Q: The target is UPF0146 protein PYRAB01940 from Pyrococcus abyssi: MIEVAEFIAREVKKGKVIEVGIGFYTRIAKRLKELGFDVLAIDINKDAVVNAKNSGLNAEVDDIFNPNISLYMGAKAIYSIRPTPEMMNYILKISKAVKVPAYIVPLTGDPVPQGMKLITYRGIPIYKWEP

The starting binder is a nanobody: EVQLVESGGGLVQPGGSLRLSCAASGFIFELYVMSWVRQAPGKGLEWIGRIDILSVTRYNPSLKSLVTISRDNSKNTLYLQMNSLRAEDTATYYCARVAPNSTELDYWGQGTTVTVSS

Modelled complex:
Amino acid sequence: MIEVAEFIAREVKKGKVIEVGIGFYTRIAKRLKELGFDVLAIDINKDAVVNAKNSGLNAEVDDIFNPNISLYMGAKAIYSIRPTPEMMNYILKISKAVKVPAYIVPLTGDPVPQGMKLITYRGIPIYKWEP
Amino acid sequence: EVQLVESGGGLVQPGGSLRLSCAASGFIFELYVMSWVRQAPGKGLEWIGRIDILSVTRYNPSLKSLVTISRDNSKNTLYLQMNSLRAEDTATYYCARVAPNSTELDYWGQGTTVTVSS
């Protein structure tokens, strides 16, 4: 999964990147921060946000079903690791509205959201949408 | 400045149908959850329902069979379709925006009045 940070870094040279649904697994975001990106971690779970902050990440509470759009402005990419299929559609809606590429790492067997393309990076499936 | 302007109210006979519109401006309409609320004369506010950023709707169970909420993001317009109207549906109908990350309604229109009468 750390390879996802390398993929994002190849797609996005520099700037702000947003992880939606950070949960308690911060290694990808921390790797992107080490690579020089301005990383913002997002989760609805306050404990996950506190954990991310304690790990040295910028993090904010947000409900992507009723989002605070100002958090997403100026981003160069939005990515999410194993979101639910329902979350994927909301992530894509936000990405399209702010005109920012979306990258989603699915669970095995998850459907590809309409408008996204399946790619593979080092054996990892990634759903990709670009403006 | 956020503005919400309702229209389409008026006099309608029992059993009739009516579609209300709400013109939105001053914000990115497609990224906001929107709601309808009504207030009958001398009564409190009654929540009708909401529609989210992917057009998923939820309704007050007591009104569910009578109303349909929809949105047209290309026109920045929220709609309320009402069918089989009765005298008890006489009210001022308000369009409202749901605050981000909240259930609170942060901006309201001035309302449009619907009167159901013979």
């Amino acid at each position: 999964m750390i390879e996802v940070a390398e993929f994002i870094a190849r797609e996005v040279k520099k700037g702000k990147v947003i992880e939606v649904g950070i949960g308690f697994y911060t290694r990808i975001a921390k790797r992107l921060k080490e690579l020089g990106f301005d990383v913002l971690a997002i989760d609805i779970n306050k404990d996950a946000v506190v954990n991310a902050k304690n790990s040295g990440l910028n993090a904010e509470v947000d409900d992507i079903f009723n989002p605070n759009i100002s958090l997403y402005m100026g981003a160069k990419a939005i990515y999410s690791i194993r979101p639910t299929p329902e979350m994927m559609n909301y992530i894509l809606k936000i990405s399209k509205a702010v005109k920012v590429p979306a990258y989603i790492v699915p669970l095995t067997g998850d459907p590809v959201p309409q408008g996204m393309k399946l790619i593979t990076y080092r054996g990892i499936p990634i759903y990709k949408w670009e403006p | 400045e956020v503005q919400l302007v309702e229209s389409g109210g008026g006099l309608v006979q029992p059993g009739g149908s009516l579609r209300l519109s709400c013109a939105a401006s001053g914000f990115i309409f497609e990224l906001y959850v929107m709601s309808w609320v009504r207030q009958a004369p001398g009564k409190g506010l009654e929540w009708i329902g909401r529609i989210d950023i992917l057009s998923v709707t939820r309704y007050n169970p007591s009104l569910k069979s009578l109303v349909t909420i929809s949105r047209d993001n290309s026109k920045n317009t929220l709609y309320l379709q009402m069918n089989s109207l009765r005298a008890e549906d006489t009210a001022t109908y308000y369009c409202a925006r749901v605050a981000p990350n909240s259930t609170e309604l942060d901006y309201w229109g001035q309302g449009t009045t619907v009167t159901v009468s013979s």

Where do they meet?

A: Numbering each chain sequentially, the binder's CDR1 loop sets Leu31 against target Ile69, Lys93 and Ala97, all in helices, while its Glu30 forms a salt bridge with that lysine. In CDR2, Asp52, Ile53 and Leu54 gather around target Tyr90. CDR3 follows a target loop, where binder Asn101 hydrogen-bonds to Asp62 and the backbones of Asp63 and Asn66. All structures and binding outcomes here are computed, not measured.

Q: Do Val33→His and Asn101→Thr make the binder less effective?

A: Yes, far less, by prediction. Binder Val33 originally rests against target Asn66, beside Asn101's hydrogen bonds. This candidate has no reliable placement, so neither swap can be singled out.

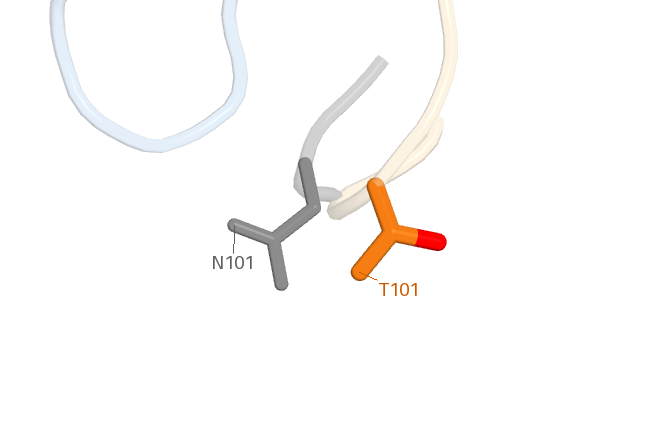
Asn101→Thr with the old binder overlaid on the new pose, old side chain gray and new orange; target residues, otherwise blue, are too distant to draw. In every panel, a dashed line is a polar contact in that particular model; a bond that most other predictions lack is treated as absent in the text.

Q: Which way does affinity move with Ile53→Glu and Asn101→His?

A: Sharply downward, in the prediction. Binder Ile53 normally nestles against target Pro67, Tyr90 and Lys93. A charge may suit that largely nonpolar contact poorly, and histidine may not reproduce asparagine's bonds, but the new contacts are uncertain.

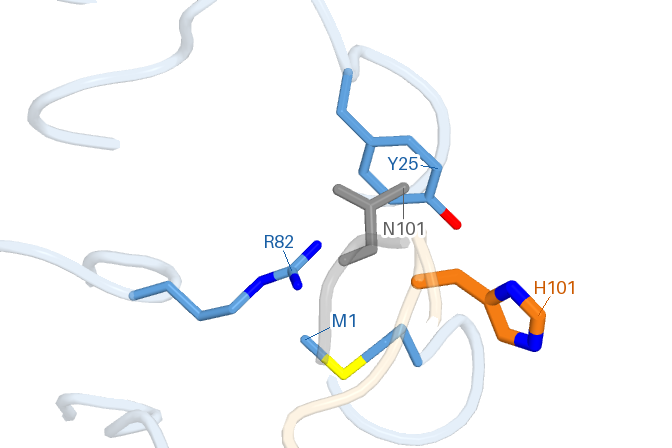
Asn101→His with the old binder overlaid on the new pose, showing target Met1, Tyr25 and Arg82.

Q: Is it correct that Tyr32→Ser with Val98→Leu outperforms the best design so far?

A: No, it is predicted to underperform the starting design. Neither residue at binder position 32 steadily touches the target. Leucine fills out valine's marginal contact with target Asn66, and CDR1 gains contacts, but binder Asn101 loses its hydrogen bond to target Asp62. These mixed changes don't clearly explain the decline.

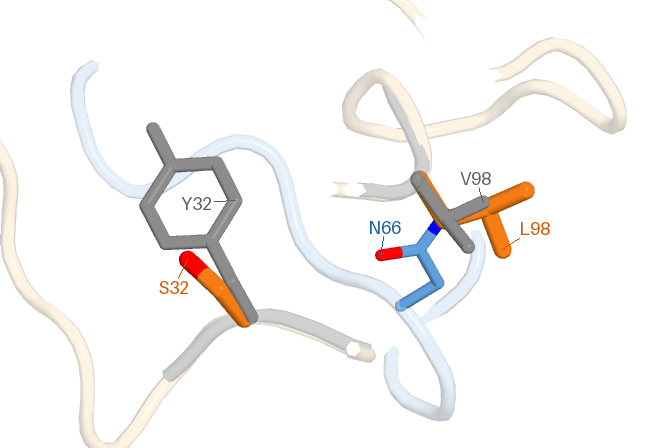
Val98→Leu and Tyr32→Ser, with target Asn66.

Q: Are Val98→Asn and Asn101→Gly bad news for binding?

A: Yes, predicted binding is far weaker, with no dependable pose. Binder Val98 only grazes target Asn66 to begin with, so losing the well-connected Asn101 side chain seems the likelier cause.

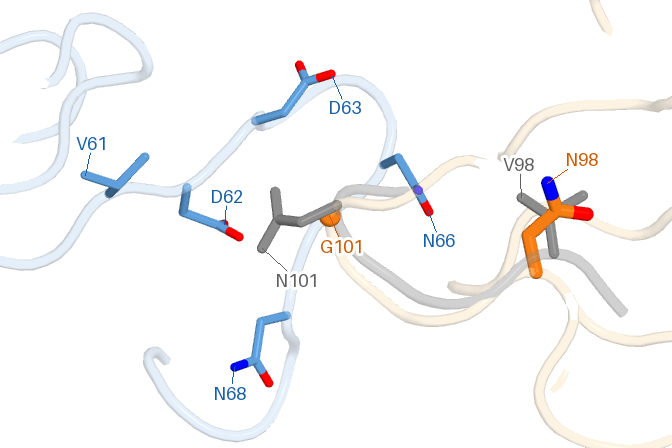
Asn101→Gly and Val98→Asn, with target Asp62, Asp63 and Asn66.

Q: True or false: Asn101→Arg with Ser102→Asn costs some binding.

A: True, the expected loss is large. Both original residues make backbone hydrogen bonds with target Asn66, whereas their replacements cannot be placed with confidence. Arginine might seem suited to target Asp62 and Asp63, but fit may matter more here than charge.

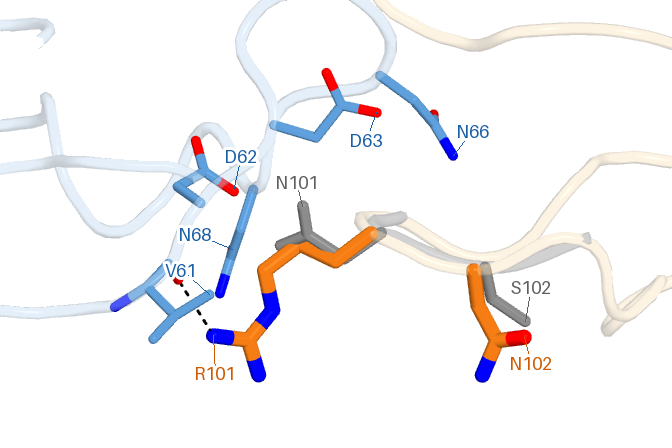
Asn101→Arg and Ser102→Asn, with target Asp62, Asp63 and Asn66.

Q: Do Ile28→Phe, Tyr32→Ser, Ser55→Gly and Val98→Leu render the binder less effective?

A: No, it is modelled as about equally effective, so the starting design stays. Binder Phe28 reaches target Ile69 and Ala97, where isoleucine has no lasting contact. Leu98 again meets target Asn66, while binder positions 32 and 55 remain unengaged. The swaps at 28 and 55 apparently offset the other pair's cost, perhaps through phenylalanine's nonpolar contacts.

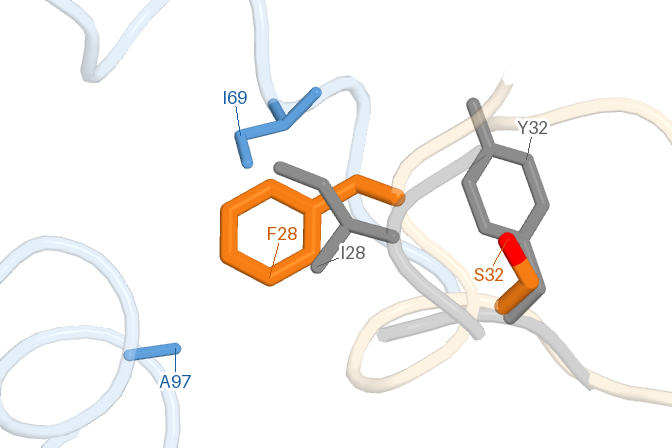
Ile28→Phe and Tyr32→Ser, with target Ile69 and Ala97.

Q: Where does affinity go with Ile28→Leu and Ala99→Gly?

A: Upward, by prediction, making this the best design so far. Binder Leu28 gains contact with target Ile69, while Glu30 picks up target Ala97 and Leu31 target Ile94. Glycine keeps alanine's backbone hydrogen bond to target Asn66. A snugger CDR1 may explain the gain, though either swap could be responsible.

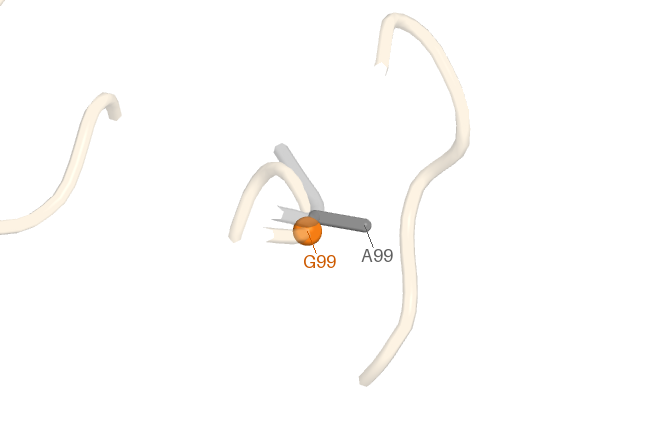
Ala99→Gly, with no target residue close enough to draw.

Q: Does adding Leu28→Met and Arg58→Lys outperform that design?

A: It does, slightly, in predicted binding, and both swaps carry forward. The longer, flexible methionine keeps target Ile69 and also reaches Ala97, which plausibly helps. Binder position 58 has no stable target contact either way, though its contribution isn't separated.

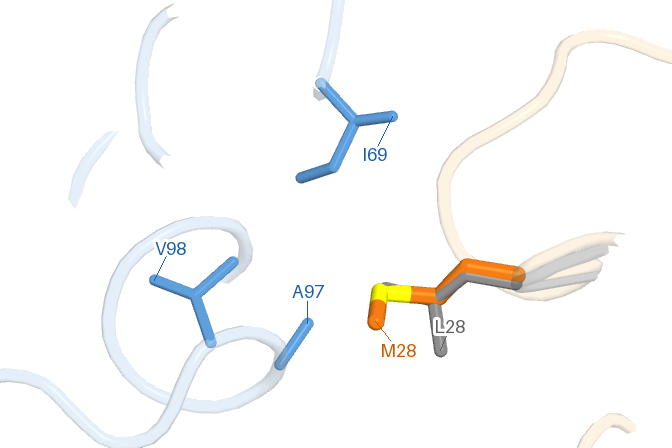
Leu28→Met, with target Ile69, Ala97 and Val98.

Q: Is Met28→Ile with Asn101→Arg bad news?

A: Yes, computed binding falls steeply, and the pose is unresolved. The candidate gives up both the methionine lying against target Ile69 and Ala97 and the asparagine bonded to the target loop. Either loss could contribute.

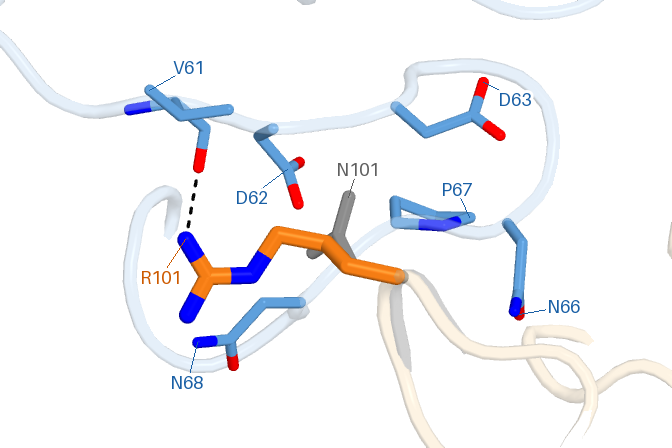
Asn101→Arg, with target Asp62, Asp63 and Asn66.

Q: True or false: Asn101→Gly and Ser102→Gly sacrifice binding.

A: True, much of the predicted binding is lost. Both glycines merely brush target Asn66, and the hydrogen bonds from these positions disappear. Binder Tyr32 gains contact with target Ile69, apparently too little to compensate. Adjacent glycines may also leave CDR3 too floppy.

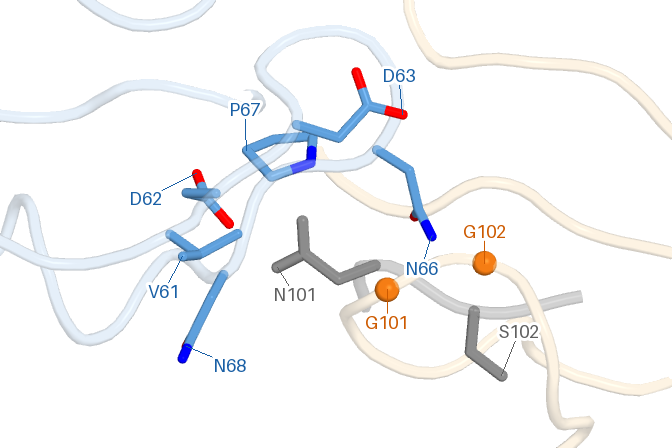
Asn101→Gly and Ser102→Gly, with target Asp62, Asp63 and Asn66.

Q: Is the binder less effective with Met28→Leu, Leu31→Met, Val98→Leu and Glu104→Leu?

A: No, predicted binding is about equal, and these swaps aren't kept. Binder position 28 loses its steady contacts, and Met31 holds target Lys93, Ile94 and Ala97 but loses Ile69. Binder Leu98 settles against target Asn66, while position 104 stays unengaged. Gains and losses may cancel.

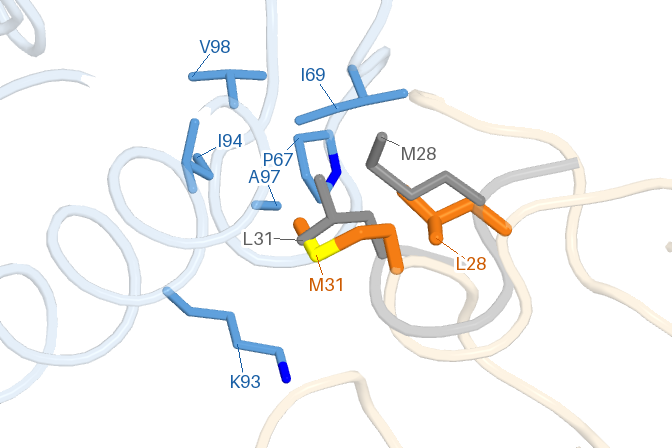
Leu31→Met and Met28→Leu, with target Ile69, Lys93, Ile94 and Ala97.

Q: In which direction do Ile53→Leu and Asn101→Ser move affinity?

A: Far downward, as modelled. Leucine keeps isoleucine's target partners. Serine still hydrogen-bonds to target Asp62 and Asn66, but no longer lies snugly against Asp62 or bonds to Asp63's backbone, and CDR1 sheds some contacts. Serine may be too short to span this loop.

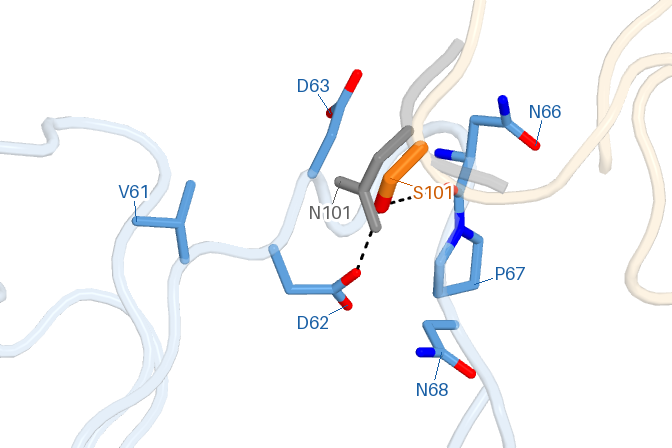
Asn101→Ser, with target Asp62, Asp63 and Asn66.

Q: Is it fair to say a candidate with Glu30→Asp, Leu31→Met, Val56→Ile and Val98→Leu outperforms the best design so far?

A: Yes, it is predicted to bind better, and all four swaps carry forward. The shorter Asp30 keeps the salt bridge to target Lys93 without glutamate's other contacts. Met31 retains all of leucine's partners, and position 56 still only skims target Tyr90. Binder Leu98 presses against target Asn66, while Asn101 trades its hydrogen bond with target Asp62 for one with Val61's backbone. No single swap can take the credit.

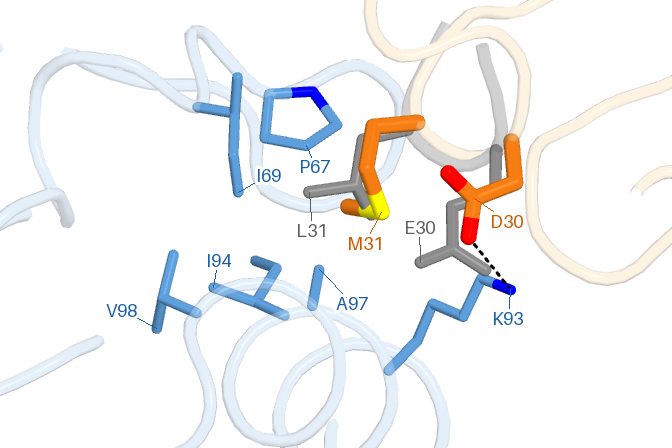
Leu31→Met and Glu30→Asp, with target Ile69, Lys93, Ile94 and Ala97.

Q: True or false: Asp30→Glu, Met31→Leu, Leu98→Val and Gly99→Ala cost binding.

A: True, predicted binding drops, so none is kept. Binder Glu30 regains contacts, positions 31 and 99 keep theirs, and Asn101's hydrogen bond returns from target Val61 to Asp62. However, binder Val98 scarcely reaches target Asn66, and Met28 loses target Ala97, which may account for the drop.

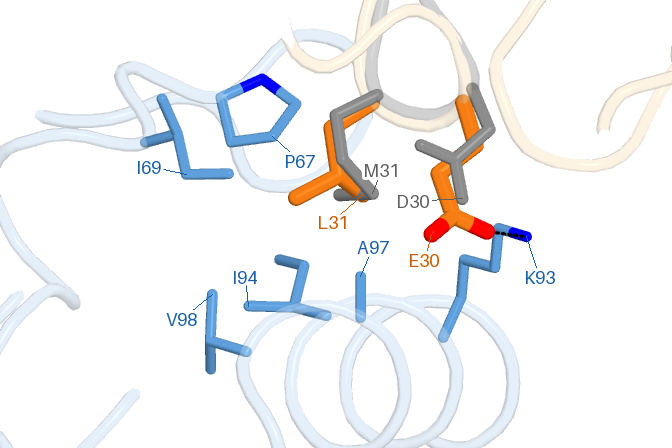
Met31→Leu and Asp30→Glu, with target Ile69, Lys93, Ile94 and Ala97.

Q: Which design is best overall?

A: The one carrying Ile28→Met, Glu30→Asp, Leu31→Met, Val56→Ile, Arg58→Lys, Val98→Leu and Ala99→Gly. It has a confidently modelled interface and is predicted to bind far better than the start: EVQLVESGGGLVQPGGSLRLSCAASGFMFDMYVMSWVRQAPGKGLEWIGRIDILSITKYNPSLKSLVTISRDNSKNTLYLQMNSLRAEDTATYYCARLGPNSTELDYWGQGTTVTVSS

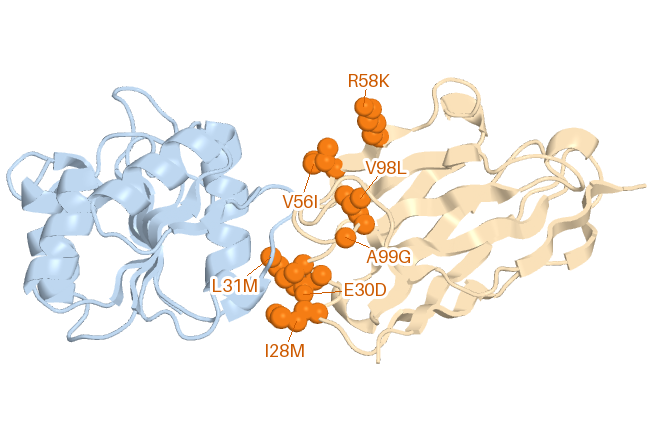
The final complex, target pale blue and binder pale orange, with side chains that differ from the start as orange spheres.

Q: What does this target want from a binder?

A: The predictions favor keeping binder Asn101, hydrogen-bonded to the target loop's backbone. Every candidate with threonine, histidine, glycine, arginine or serine there fares far worse, though each carries another swap. Nearby, they favor backbone bonds from binder Gly99 and Ser102 to target Asn66, with Leu98 alongside, although that leucine appears in worse and unchanged candidates too.

On the helical side, they favor flexible nonpolar side chains, methionines in the best design, at binder positions 28 and 31 over target Ile69 and Ala97, plus an acidic residue at 30 for target Lys93. The favored design also retains polar Asp52 and nonpolar Ile53 and Leu54 around target Tyr90, though alternatives there are little explored. The clearest thing to avoid is replacing Asn101, even with a positive charge facing the target's aspartates.